# Minibinder edits against a PadR domain protein

The target is the transcription regulator PadR N-terminal domain-containing protein.

Target sequence: MAREKYQTLTEQMFYILICLKNEACGVDIMKMAAELTDGRVLIGPGTLYSLLDNFVKEKMIIETKTENRKKSYIITNLGEEMLEKEYRRLTKQKSDYEALVKGGGQDER

Starting minibinder: GKEEEEREKRILARTAAEAARRMGFSEKQAEEARQAVANSDESTLKGALEPARKFFKKHGLSKKELQKLIKIFVDLYLRAQEALAQ

Co-folded model of the target and the binder:
């Protein structure tokens, strides 16, 4: 179901999964996503925990710890597959834009 | 049920032993890791990771090494679950 539900990932989803390649809690994820992107990707707590709940339901991440009501997660093999699939999709888009807009075999400038 | 719960406990305890081996611990220490998790009576991944962290931290794993252990433990557990589902 994850593969049908998440044929693409939003930018927030993409960075949440990257952050979870190592075990992390929600506060750490918000901090890391902002740091990794120099503030471009900011994830509010409500959005974050809604996405984490859905990712657990879809088996893309798994809960590994609860301490003082703070939950920690790590990415699963399925979650890594989804992350890699999105990476490949983005790479194709970048390549298409370069070939068809910026350059291509004909120099249209 | 109770049979599934006991199976989960065994899988988690064996996972601790295998994780210890992957981290370079001796067979004796791997068995001690298995017993630490088995004696906790934990039947969930989240539950079993607590005694596992405690055991490996006691045996000198750094914060970075514990992160590696958790990743190995989770990967082994999920592979065992996939094999069981077939």
């Amino acid at each position: 179901m994850a593969r049908e539900k998440y044929q693409t990932l939003t930018e927030q989803m993409f960075y949440i999964l990257i952050c979870l390649k190592n075990e992390a809690c929600g506060v750490d994820i918000m901090k890391m996503a902002a740091e990794l992107t120099d503030g471009r990707v900011l994830i509010g707590p409500g959005t974050l925990y809604s996405l984490l709940d859905n990712f657990v339901k879809e088996k893309m991440i798994i809960e590994t710890k609860t301490e003082n009501r703070k939950k920690s997660y790590i990415i699963t093999n399925l979650g890594e597959e989804m992350l890699e699939k999105e990476y490949r999709r983005l790479t194709k888009q970048k390549s298409d834009y370069e070939a068809l807009v910026k350059g291509g075999g004909q120099d249209e400038r | 049920g109770k049979e599934e719960e006991e199976r989960e406990k065994r899988i988690l305890a064996r996972t601790a032993a295998e994780a210890a081996r992957r981290m370079g611990f001796s067979e004796k220490q791997a068995e001690e890791a298995r017993q630490a998790v088995a004696n906790s009576d934990e039947s969930t991944l989240k539950g079993a990771l607590e005694p596992a962290r405690k055991f490996f931290k006691k045996h000198g794993l750094s914060k970075k090494e514990l992160q590696k252990l958790i990743k190995i433990f989770v990967d082994l557990y999920l592979r065992a679950q996939e094999a069981l589902a077939q």

All structures, and all gains, losses and neutral effects, are computational estimates rather than measurements.

## Round 1: Q67N

Binder Q67, in helix 4, has no assignable contacts because the starting design cannot be placed reliably on the target. The call for Q67N is that predicted binding is up, and the variant becomes the parent sequence. N67 hydrogen-bonds to the backbone of target K21 and E23, and both bonds to and rests against target N22. The shorter side chain probably holds its amide at the right distance for these partners.

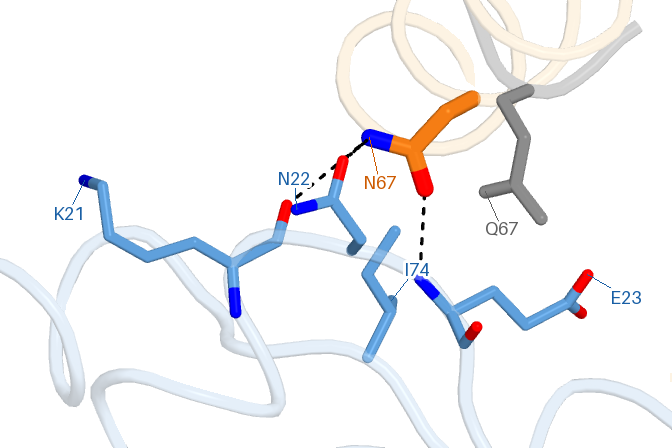
Q67N, with the old side chain gray, the new one orange and target K21, N22, E23 and I74 blue. In every panel, a dashed line is a polar contact in that particular model; only those that persist from model to model count as bonds in the text.

## Round 2: L78H

Binder L78, in helix 4, lies against target T76. With L78H in the sequence, predicted affinity is far lower, and the edit is dropped. No dependable binding mode remains. The polar histidine ring is likely a poor substitute for leucine's hydrophobic packing.

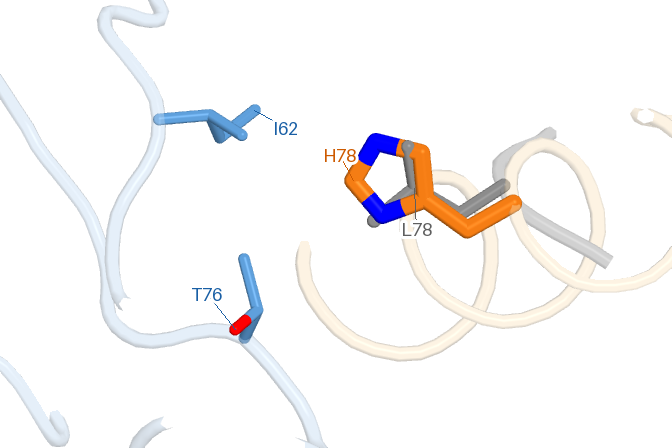
L78H beside target I62 and T76.

## Round 3: R79E

Binder R79, in helix 4, only grazes target N77. Adding R79E should leave binding about the same, so the parent sequence keeps R79. E79 makes no lasting contact. Binder K71 replaces D75 in hydrogen-bonding to target N77 and is no longer near the like charge of target K21, while binder I70 loses its packing with target I74. Position 79 seems peripheral enough to tolerate charge reversal.

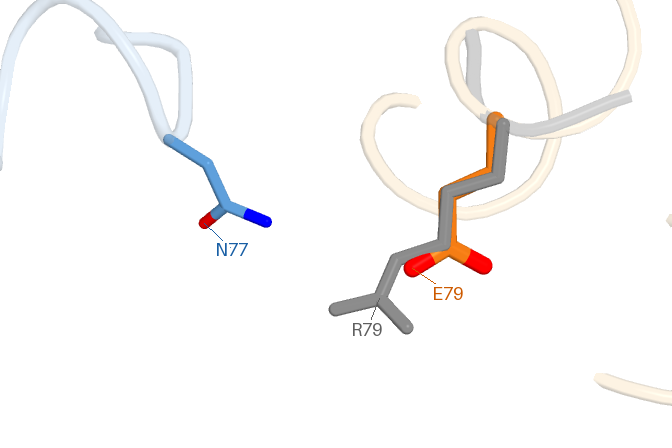
R79E beside target N77.

## Round 4: L49V

Binder L49, in helix 3, rests on target T64. Variant L49V shows a large loss in predicted affinity and is set aside. It has no reliable placement on the target. Valine is hydrophobic too, but it may be too short to reach T64, and its beta branch suits a helix less well.

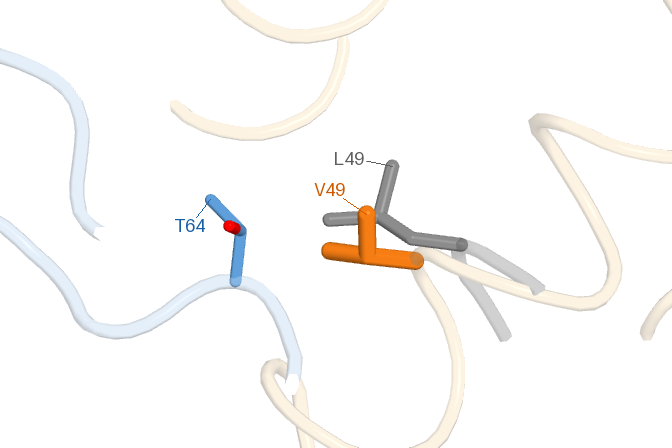
L49V beside target T64.

## Round 5: R53K

Binder R53, in helix 3, forms a salt bridge with target E23, hydrogen-bonds to the backbone of T64 and lies against the like-charged K65. The computed effect of R53K on binding is strongly unfavorable, so R53 stays. The bound arrangement becomes uncertain. Lysine keeps the charge, which suggests that arginine's reach and multiple hydrogen-bond donors matter.

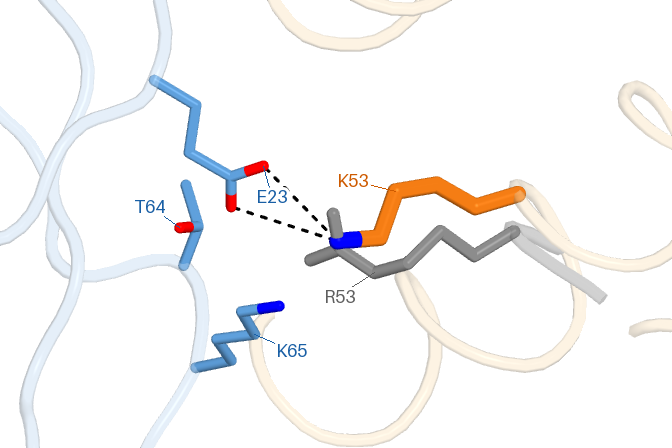
R53K with target E23, T64 and K65.

## Round 6: H59N + N67Q

Binder H59, in helix 3, has no persistent target contact, while N67 bonds to target K21, N22 and E23. Against the parent sequence, H59N + N67Q ranks lower for predicted binding, and neither edit is kept. The complex cannot be modelled with confidence. Disturbing the N67 bonds is a plausible cause, but this round cannot separate the edits.

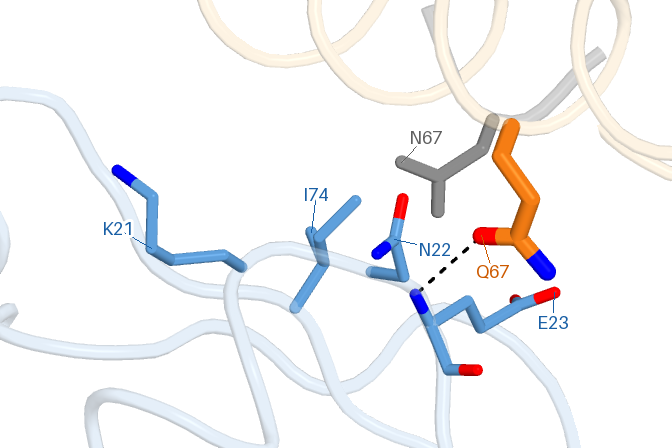
N67Q with target K21, N22, E23 and I74.

## Round 7: L49N

This edit puts an amide in place of the binder leucine that meets target T64. The call for L49N is that predicted binding is sharply down, and L49 stays. No trustworthy pose emerges. Asparagine resembles leucine in shape but is polar and a weaker helix former, so it probably cannot sustain the packing.

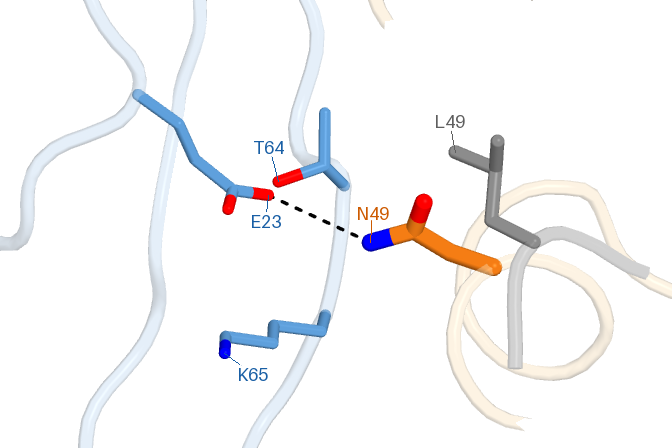
L49N with target E23, T64 and K65.

## Round 8: A13L + L45F

Binder A13, in helix 1, makes no regular target contact, and L45, in helix 3, sits against target I62. With A13L + L45F in place, affinity is expected to be higher, and both edits join the parent sequence. L13 stays off the interface, F45 still meets I62, and binder R53 loses its backbone bond to target T64. The aromatic ring may cover I62 better, or L13 may steady the binder's fold; neither can be credited alone.

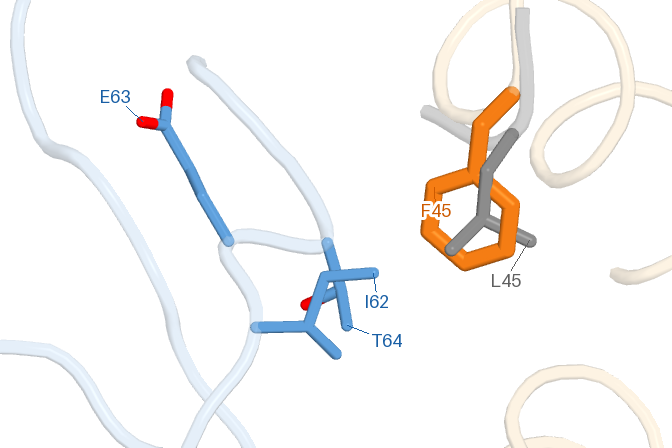
L45F with target I62, E63 and T64.

## Round 9: R53H

Binder R53 now pairs with target E23 and remains near target K65. Adding R53H should make binding much weaker, and the edit is discarded. The variant has no well-defined position on the target. Histidine is shorter and mostly uncharged, so it probably cannot maintain the salt bridge.

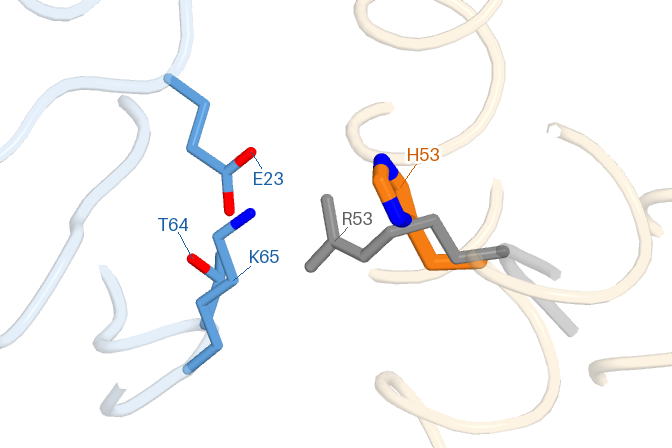
R53H with target E23, T64 and K65.

## Round 10: N67Q

Binder N67, which bonds to target N22 and the backbone of K21 and E23, is edited on its own. Variant N67Q shows a loss in predicted affinity, so N67 is retained. Q67 touches N22 and E23 and keeps the E23 backbone bond, but not the bonds to K21 and N22. The extra methylene apparently puts the amide out of register, consistent with round 1.

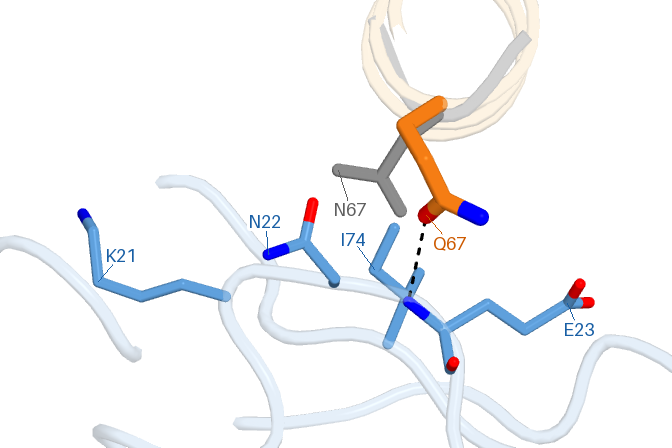
N67Q beside target K21, N22, E23 and I74.

## Round 11: K46P

Binder K46, in helix 3, lies along target E63, T64 and K65, with a salt bridge to E63 and a hydrogen bond to T66. The computed effect of K46P is unfavorable, and K46 stays. P46 touches only T64. Binder R53 regains its backbone bond to target T64 and binder L78 reaches target I62, but these gains seem not to offset lysine's lost polar contacts.

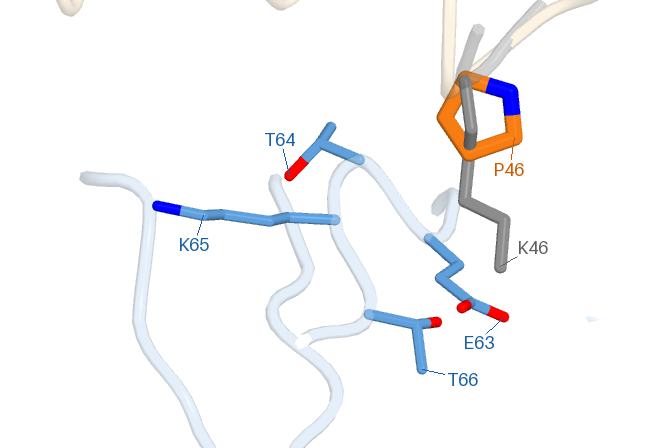
K46P with target E63, T64, K65 and T66.

## Round 12: P51V

Binder P51, in helix 3, does not consistently touch the target. Compared with the parent sequence, P51V ranks higher for predicted binding and is carried forward. V51 is also off the interface, so contacts do not explain the gain. Replacing proline restores a backbone hydrogen-bond donor, which may stabilize the helix carrying F45, K46, L49 and R53.

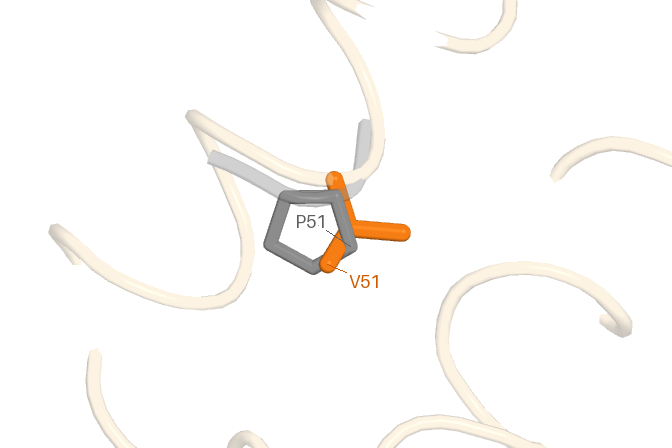
P51V, with no target residue near enough to draw.

## Round 13: K46P

In the parent sequence containing V51, binder K46 rests on target E63 and T64, pairs with E63 and bonds to T66. The call for K46P here is that predicted binding is steeply down, and the edit is rejected. This time no reliable pose survives. Proline removes the charged side chain and may also distort helix 3, though the contacts do not show why the penalty grows.

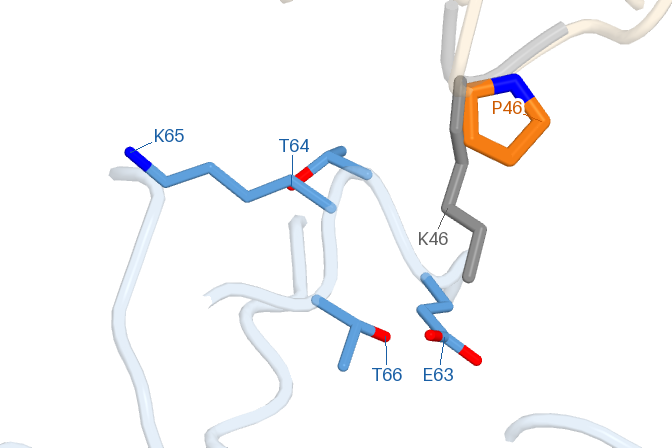
K46P beside target E63, T64, K65 and T66.

## Round 14: V74G

Binder V74, in helix 4, sits against target I62. Once V74G is in, predicted affinity is far higher, and the variant becomes the parent sequence. G74 only brushes I62, but binder I70 now reaches target T64. Binder K71 leaves target I74 and the like-charged K21, bonding to N77 and lying against E80. Removing the side chain probably lets helix 4 settle into a better fit, outweighing glycine's usual cost in a helix.

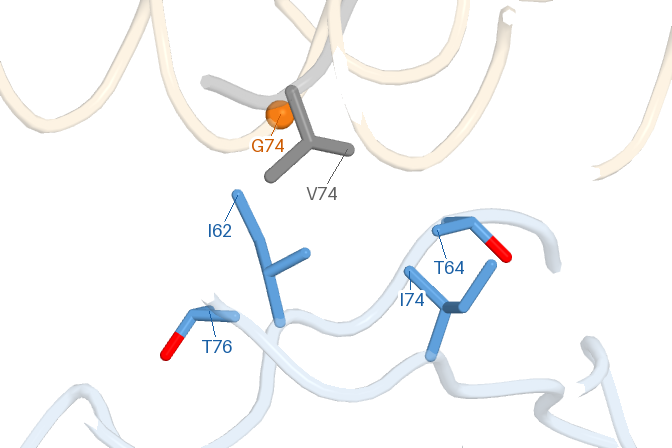
V74G with target I62, T64, I74 and T76.

## Round 15: F55W

Binder F55, in helix 3, has no stable target partner. Adding F55W should make little difference to binding, and the edit is not adopted. W55 has no partner either, so the larger ring probably leaves the interface undisturbed.

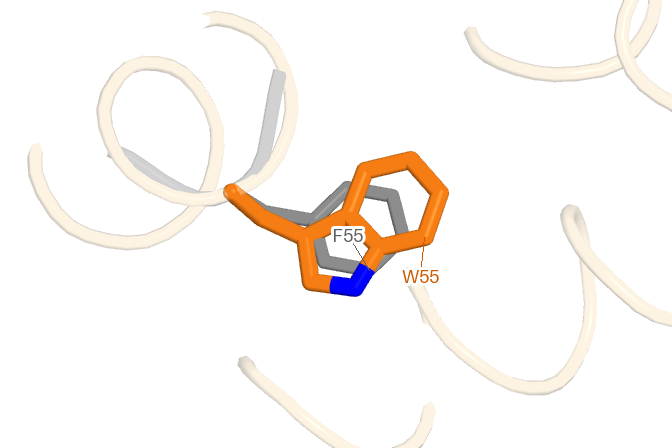
F55W, with no target residue near enough to draw.

## Round 16: L49R

This edit replaces binder L49, still in contact with target T64, with a long, positively charged side chain. Variant L49R shows a large loss in computed affinity and is not kept. No credible bound pose remains. Together with L49V and L49N, this suggests that the site needs both leucine's size and its nonpolar character.

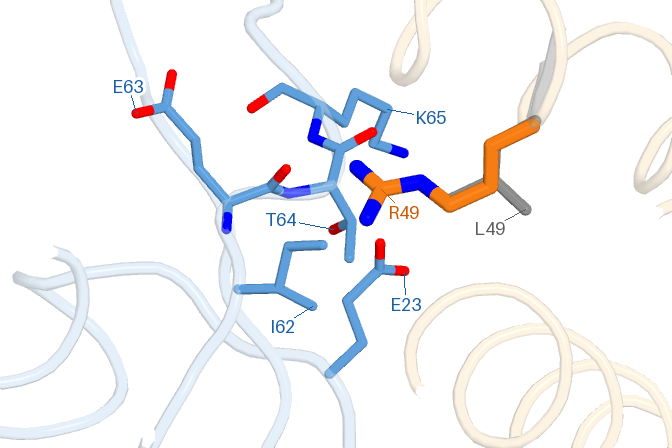
L49R laid onto the parent sequence's pose, with target E23, I62, E63, T64 and K65.

## The design with A13L + L45F + P51V + Q67N + V74G

The overall best design comes from round 14. It ranks far above the start for predicted binding, and its interface is modelled with confidence.

Final sequence: GKEEEEREKRILLRTAAEAARRMGFSEKQAEEARQAVANSDESTFKGALEVARKFFKKHGLSKKELNKLIKIFGDLYLRAQEALAQ

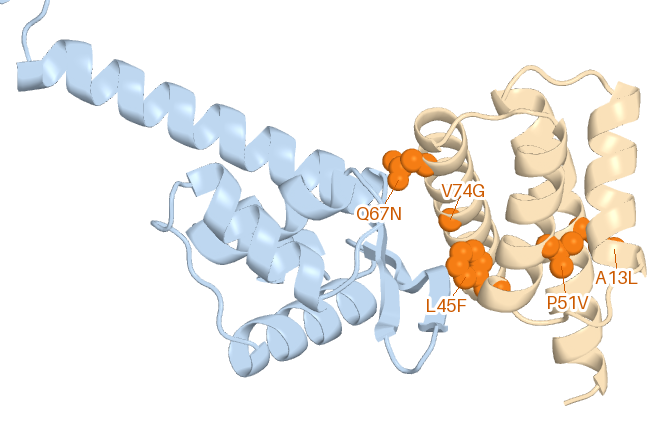
The final complex, with the target pale blue, the binder pale orange and side chains that differ from the start as orange spheres.

## What this target wants from a binder

The predictions favor binder helices 3 and 4 lying against the target's strands and neighboring loops. On helix 3, they favor a hydrophobic residue at 45 against target I62, lysine at 46 for target E63 and T66, leucine at 49 on target T64, and arginine at 53 for target E23.

On helix 4, they favor asparagine at 67 to bond with target K21 through E23, glycine at 74 to leave room near target I62, and leucine at 78 against target I62 and T76. The final model also sets binder I70 on target T64 and I74, binder K71 in a salt bridge with target E80, and binder D75 against target T76 and N77, although no edit tests these positions.

Predicted binding suffers from proline at 46 or 51, polar replacements at 49 or 78, and even the conservative edits L49V, R53K and N67Q. Positions 55 and 79 tolerate the edits tried but show no predicted gain.